Target, a DUF3997 domain-containing protein from an unclassified Cellvibrio: MKRVLLLFFAFFLSGCDSGTEWRDGKYEVIWIDTPGLSLNLNVGDGASVERVPPNVVAVGGNSHYIVVKQSNIKSKEIAYFYLEKEKDNIYKNANEIMKGPLSEAKFIELSRRLGLPKFTKEFHY

Starting design, a 66-residue minibinder: RLVIALPSERSLEAVFERLLRALGVDPDSVRLRPASPNILSFEAGDNRVYLRVSAEVMERFRARLQ

Structure prediction before any mutation:
């Protein structure tokens, strides 16, 4: 009984990485003190490359895509983004990979046509 | 100025070499900035990169800025 509790506690501590609020493979939503939540590509060795700047308010993924809903820090305008996982790598700039900013109407159209994933995590920071 | 020390510092150098080579970015143009108590950031081309570092490394970095 105590050994099971210790293993659970150790696992929980390992899974409670400060600042990481969501993960899908190498993609992470992480908290940056200024200015908030961003979507990033983890490239190993403690490094990650920003794909969608703050403030990310919802995210989702499937085997082919990541989708992001973003509230602009200053204007509070809502924008939508998606990326295709197979086309992404560390050798490309974010503007070469990310599709967006998109309006909600355009995002809904693309979501139907491309089979984009649903938003499965919402953030309330 | 070269710091051969903590594992997070070695990771910083490895990320610099890998990303700078991939992006063709001049190492001397890169400027590190604090982003949170344990995160440094820099820009390379249109990419923003975040590096998780130890509190000790962050304290050394902040001391150099002063």
């Amino acid at each position: 009984m105590k050994r099971v509790l210790l293993l659970f506690f150790a696992f929980f501590l390992s899974g409670c990485d400060s600042g990481t609020e969501w993960r899908d493979g190498k993609y992470e939503v992480i908290w940056i003190d200024t200015p908030g939540l961003s979507l990033n590509l983890n490239v190993g060795d403690g490094a990650s490359v920003e794909r969608v700047p703050p403030n990310v308010v919802a995210v989702g993924g499937n085997s082919h895509y990541i989708v992001v809903k973003q509230s602009n820090i200053k204007s509070k305008e809502i924008a939508y983004f998606y990326l295709e996982k197979e086309k992404d790598n560390i050798y490309k700039n974010a503007n070469e990979i990310m599709k967006g900013p998109l309006s909600e109407a355009k995002f809904i159209e693309l979501s139907r046509r491309l089979g984009l994933p649903k938003f499965t995590k919402e953030f309330h920071y | 100025r070269l710091v051969i020390a903590l594992p997070s510092e070695r990771s910083l150098e490895a990320v610099f070499e890998r990303l700078l080579r991939a992006l063709g970015v001049d190492p001397d143009s890169v400027r590190l900035r604090p982003a949170s108590p344990n995160i440094l950031s820099f820009e390379a081309g249109d990419n923003r990169v975040y590096l998780r570092v130890s509190a000790e490394v962050m304290e050394r970095f902040r001391a150099r800025l002063q």

The site centers on an exposed target strand, where G46, S48 and E50 pair with the backbone of binder strand 3. Target I30 to D33 face binder strand 1, while target V43, D45 and the stretch from I90 to N95 offer further contacts. Both the complexes and the binding outcomes described here are computed, not measured. Each round alters the baseline, the best design so far.

Round 1 combines I39A and D46N, and predicted binding is essentially unchanged. Binder A39 rests against target I32 and N46 adds a backbone hydrogen bond to target N93, but the binder shifts and loses bonds to target D33 and T20. The gains and losses may cancel, and neither change is kept.

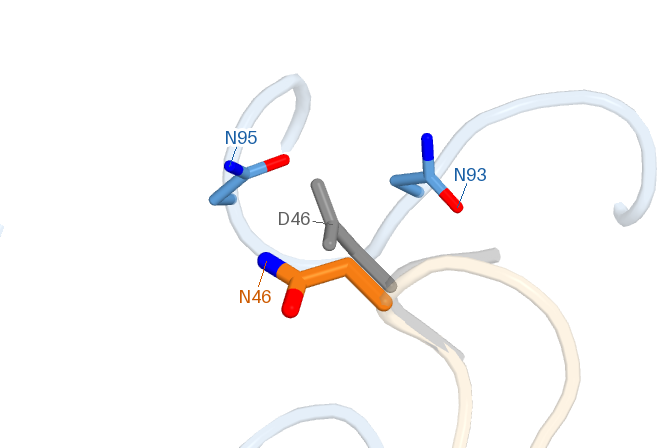
D46N beside target N93 and N95, with the old side chain gray, the new one orange and target residues blue. These views use one predicted model apiece and draw its polar contacts as dashes; a bond that most other predictions lack is treated as absent in the text.

In round 2, R18Q, A35V and G45F give a poorer predicted binder. As the pose shifts, hydrogen bonds from binder positions 18 and 35 to target V43 and D33 disappear. A new backbone bond from F45 to target N93 apparently fails to compensate.

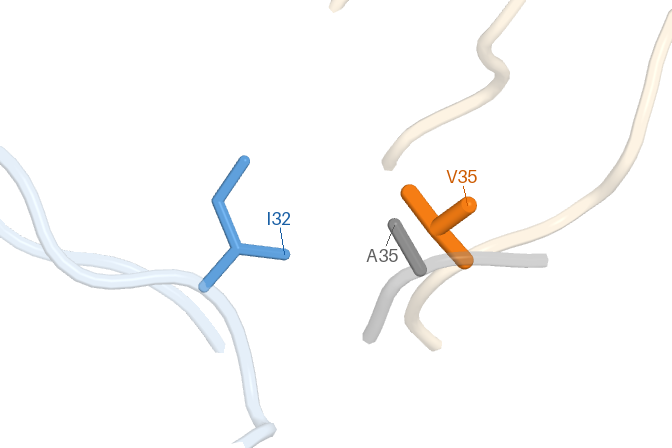
A35V next to target I32.

Round 3 introduces A22L, R48E and V49G, and predicted binding is greatly reduced. The binder cannot be placed reliably. Glutamate may repel target E50, against which R48 lay, and glycine may loosen the pairing strand.

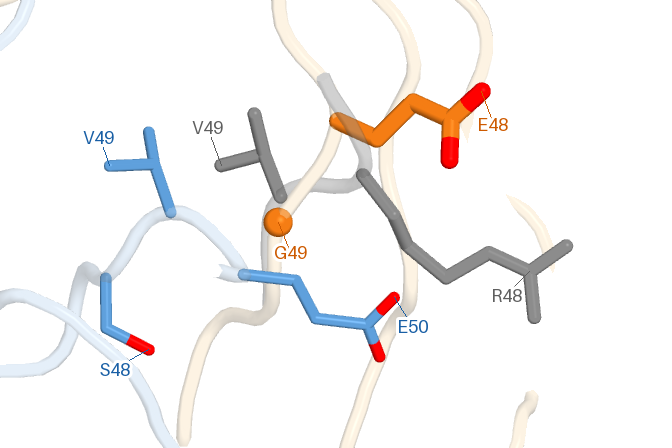
R48E and V49G opposite target S48, V49 and E50.

L23V, S36Y and L51P make a much poorer predicted binder in round 4, again with no dependable pose. Binder L51 contacts target A47 in the baseline, and proline could distort this paired strand, although its effect is not isolated.

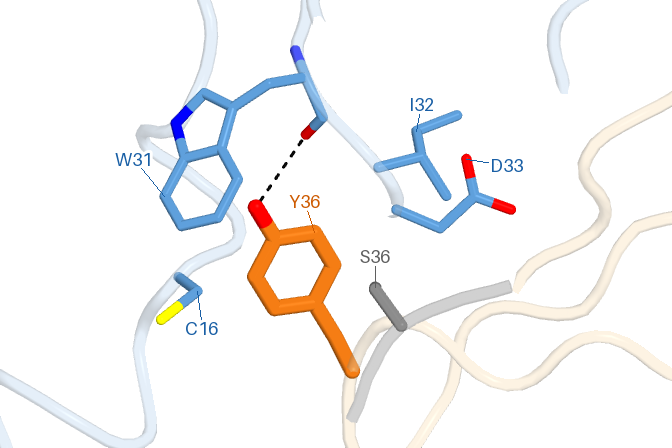
S36Y with target C16, W31, I32 and D33.

With A35I and V49E in round 5, predicted binding falls sharply and the binder's position is uncertain. A branched residue might disturb the backbone bond to target D33, while glutamate might put a charge in a sheltered spot near target V49.

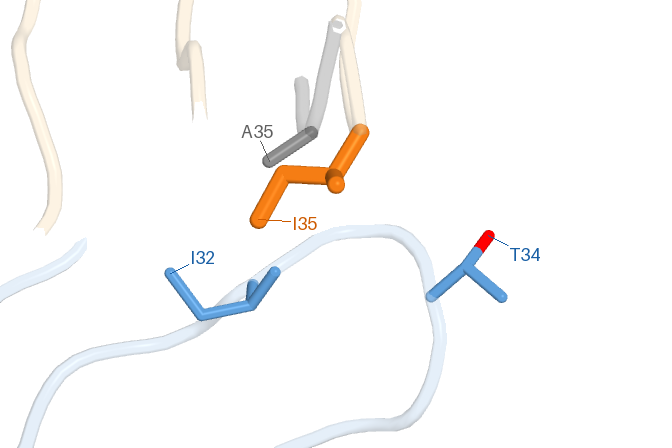
A35I, overlaid on the earlier pose, near target I32 and T34.

Round 6 tests D46N alone and leaves predicted binding about the same. Asparagine still lies against target N93 but lacks the hydrogen bond to N95, suggesting that neither this bond nor the charge matters much. The baseline stands.

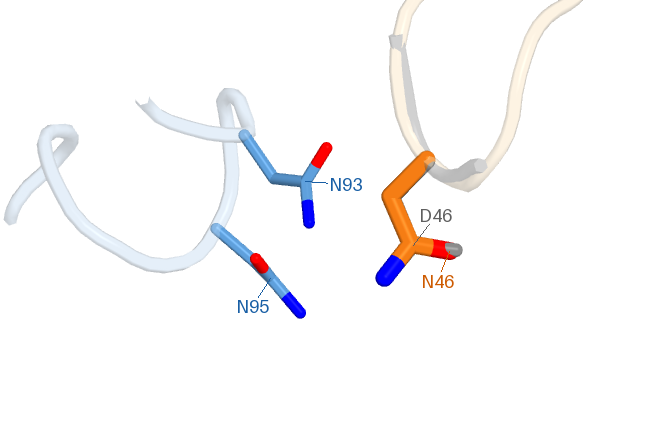
D46N with target N93 and N95.

R48I and Y50W, in round 7, also leave predicted binding roughly level and are not adopted. Backbone pairing with target E50 and S48 survives, though the tyrosine's hydrogen bond to E50 and several bonds elsewhere are lost. The pairing may matter more than these side chains, or new contacts with target D17 may compensate.

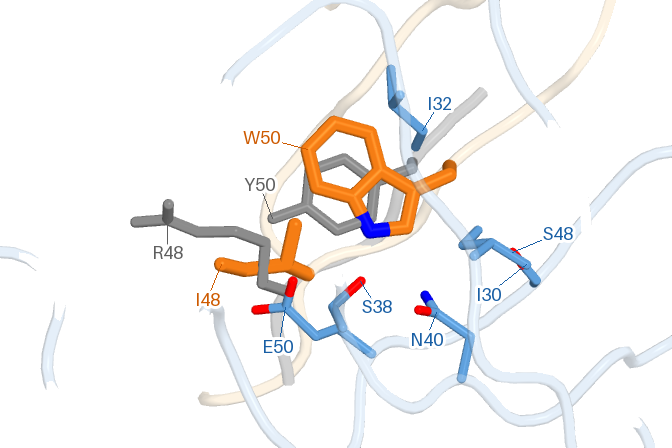
Y50W and R48I among target I30, I32, S38, N40, S48 and E50.

Round 8 brings A44M, with no appreciable effect on predicted binding. Alanine only grazes target N93, and the longer methionine finds no lasting partner. The change is dropped.

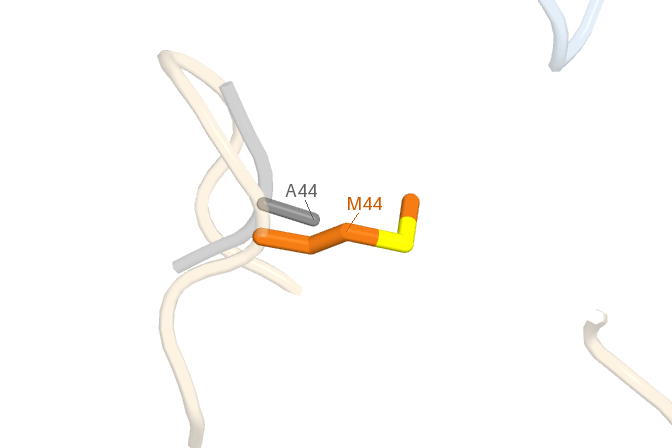
A44M, with no target residue near enough to draw.

In round 9, N47G and R52Q greatly reduce predicted binding, and no reliable pose emerges. In the baseline, binder N47 hydrogen-bonds to target R51 and K92 through A94, and binder R52 to target S18 and T20. Losing both side chains plausibly frees both ends of strand 3.

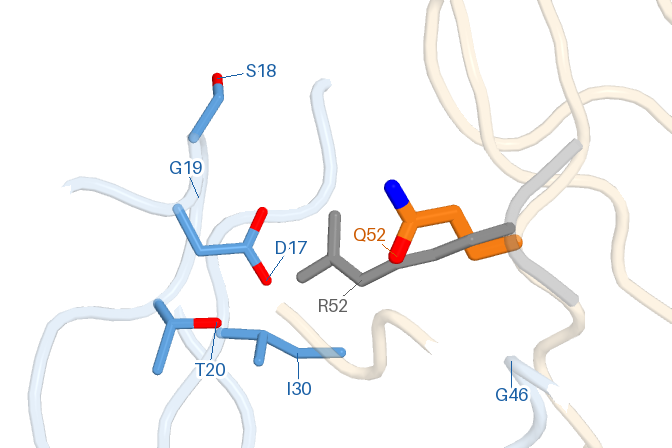
R52Q, overlaid on the earlier pose, with target D17 to T20, I30 and G46.

Round 10 pairs V15T with L19I, and predicted binding is improved. Threonine keeps the contact with target D45 and offers it a more polar neighbor. Where leucine skimmed target V49 and I90, isoleucine settles against V43 and A47, and binder R18 gains a bond to the backbone of target G44. Helix 1 may simply sit better, and both changes enter the baseline.

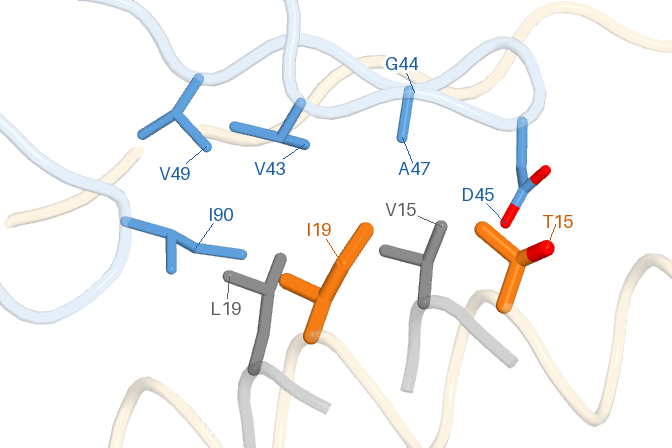
L19I and V15T facing target V43, G44, D45, A47, V49 and I90.

A22Q yields a better predicted binder in round 11 and is carried forward. Like alanine, glutamine lies on target I90 and Y91, but binder L23 now reaches I90 too, while I19 leaves target V43. A flexible side chain with a polar tip may cover this patch while tolerating water.

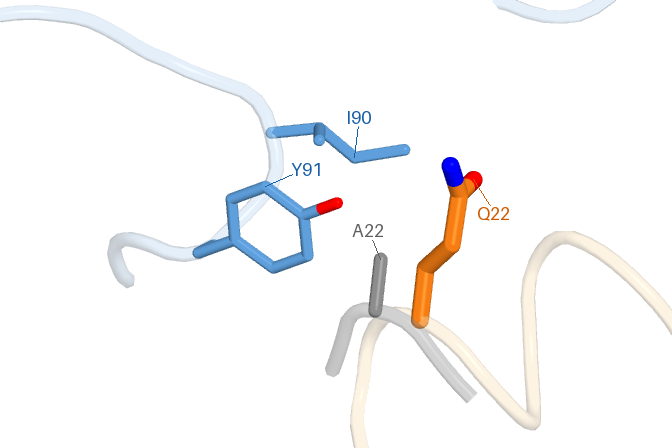
A22Q against target I90 and Y91.

Round 12 applies L6D, Q22A and D46N, which reduce predicted binding. Binder L23 loses target I90, and position 46 no longer rests on target N93. Undoing the glutamine probably contributes, and aspartate at position 6 may be unwelcome near target D45.

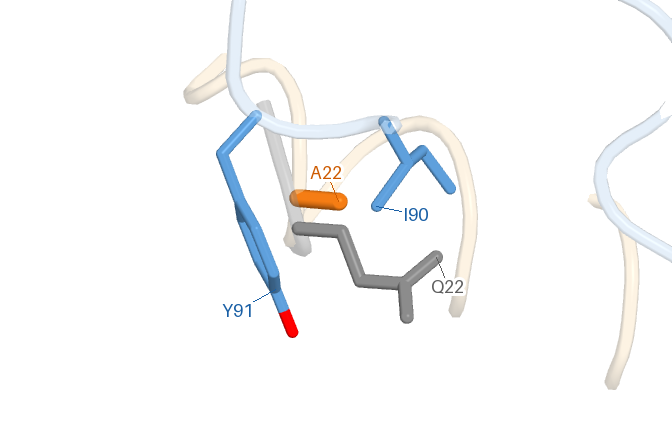
Q22A beside target I90 and Y91.

In round 13, N38D alone produces a much poorer predicted binder. Neither residue holds a steady contact with the target, so the contacts do not explain the drop.

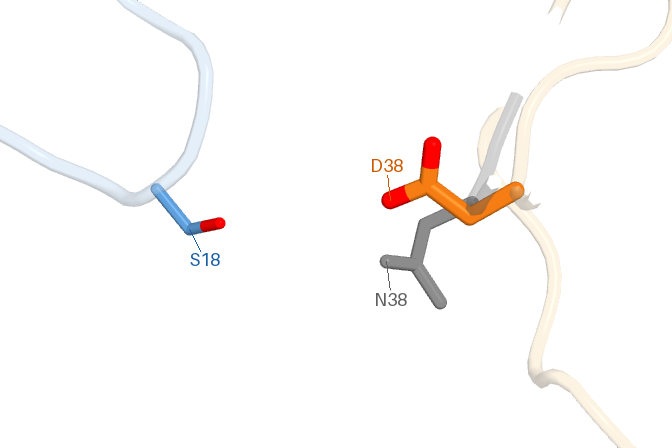
N38D near target S18.

Round 14 combines I19V, N38D and I39L, and predicted binding improves. The smaller V19 only brushes target V43, A47 and I90, D38 lightly meets target S18, and L39 keeps isoleucine's faint contact with target I30 to I32. These contacts do not account for the gain, but the contrast with round 13 suggests that the effect of D38 depends on its context. All three changes join the baseline.

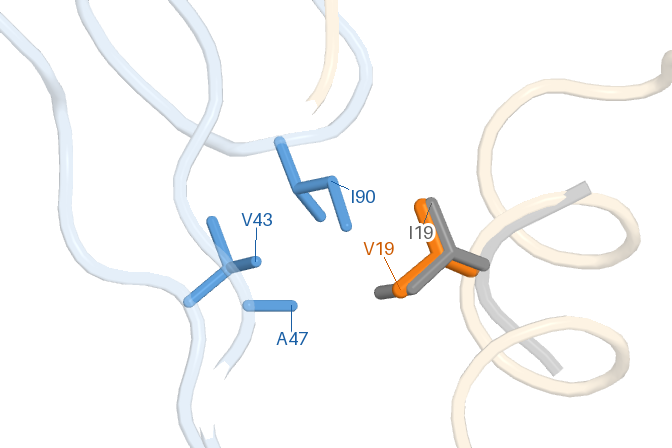
I19V with target V43, A47 and I90.

S36L, N47D and A55R sharply reduce predicted binding in round 15. Binder L36 leans on target W31, and R55 has no steady partner. D47 stays against target V49 and N93 but trades its hydrogen bond to N93 for one to the A94 backbone, so a charged group may suit this niche less well than an amide.

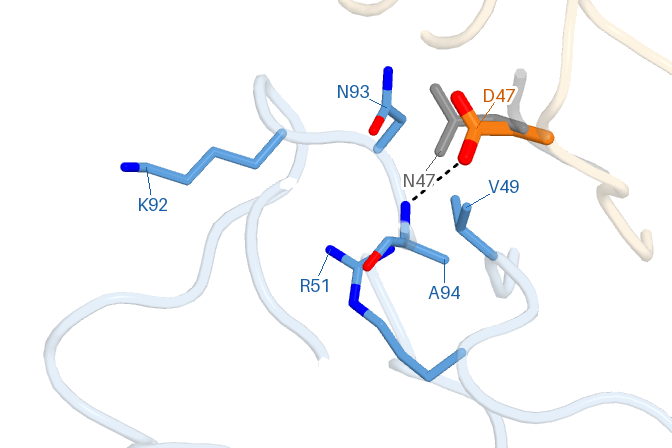
N47D among target V49, R51, K92, N93 and A94.

Round 16 repeats S36L and A55R without N47D, and predicted binding is reduced, though less severely. Leucine meets target I32 and D33 where serine made little contact, and R55 remains unengaged, leaving the loss unexplained. The comparison does implicate N47D in the larger drop of round 15.

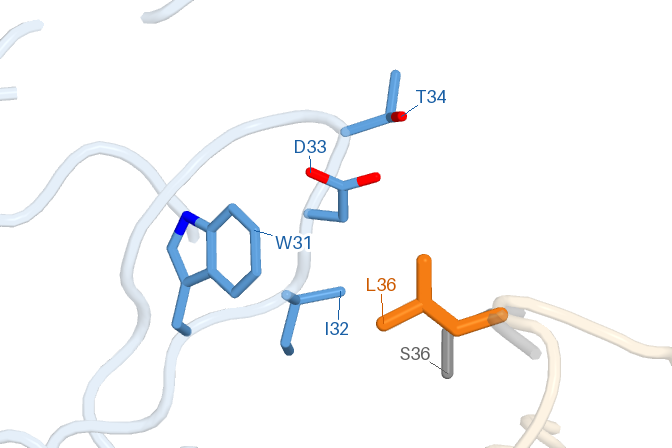
S36L, with the old binder overlaid on the new pose, near target W31 to T34.

With Q22F in round 17, the design is a far poorer predicted binder. Phenylalanine still contacts target I90 and Y91, but binder L23 loses I90. The rigid ring may be too bulky for helix 1 to sit closely, however well it matches the hydrophobic patch.

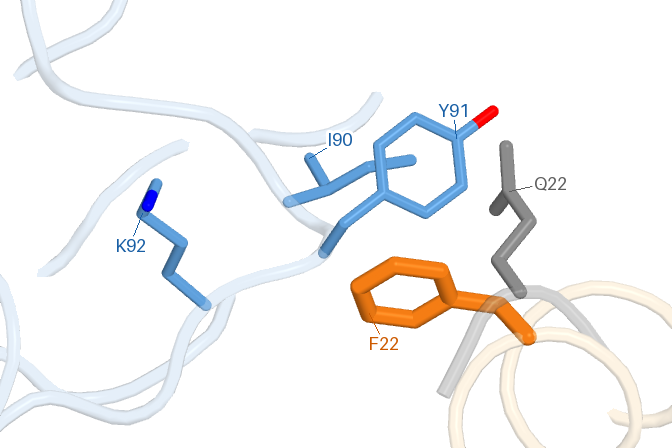
Q22F beside target I90, Y91 and K92.

Round 18 introduces A35F and N47T, and predicted binding is reduced. F35 contacts target I32 but lacks the backbone bond to D33. T47 hydrogen-bonds to target N93 and A94 but no longer rests on V49 or N93. Either loss could be responsible.

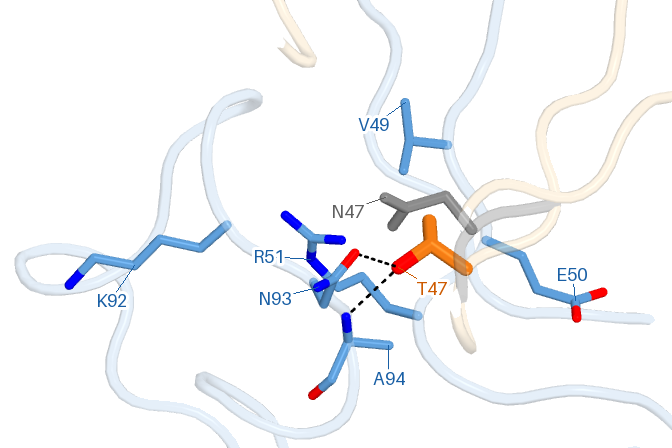
N47T with target V49 to R51 and K92 to A94.

The best design is that of round 14, a far better predicted binder than the start, carrying V15T, L19V, A22Q, N38D and I39L: RLVIALPSERSLEATFERVLRQLGVDPDSVRLRPASPDLLSFEAGDNRVYLRVSAEVMERFRARLQ

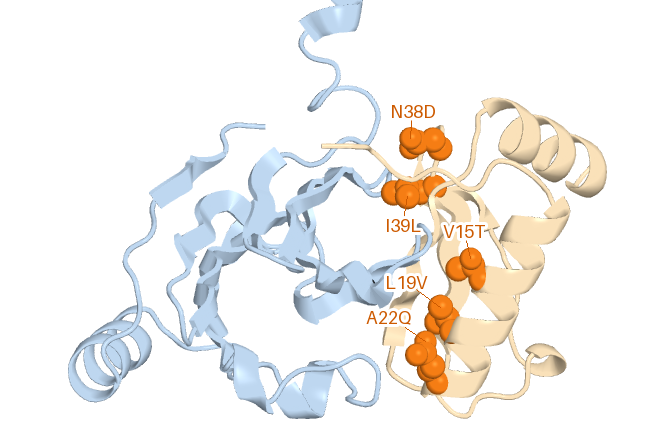
The final complex, with the target pale blue, the binder pale orange and side chains that differ from the start as orange spheres.

The predictions favor an intact binder strand whose positions 48, 50 and 52 pair with target E50, S48 and G46. Isoleucine at 48 and tryptophan at 50 are tolerated together. At the strand's ends, the preferred residues are asparagine at 47, bonded to target N93, and probably arginine at 52, reaching target S18. A small residue at binder position 35 appears to suit the backbone bond to target D33.

On helix 1, the favored arrangement has T15 and R18 engaging target V43 to D45, a branched aliphatic residue at 19, and Q22 with L23 covering the target's I90 and Y91 patch. The predictions argue against phenylalanine at 22, aspartate at 47, S36L with A55R, and N38D without its companion changes. Glycine or proline in strand 3, a charge at 49 and bulk at 35 also look unfavorable, although that evidence comes only from combined changes.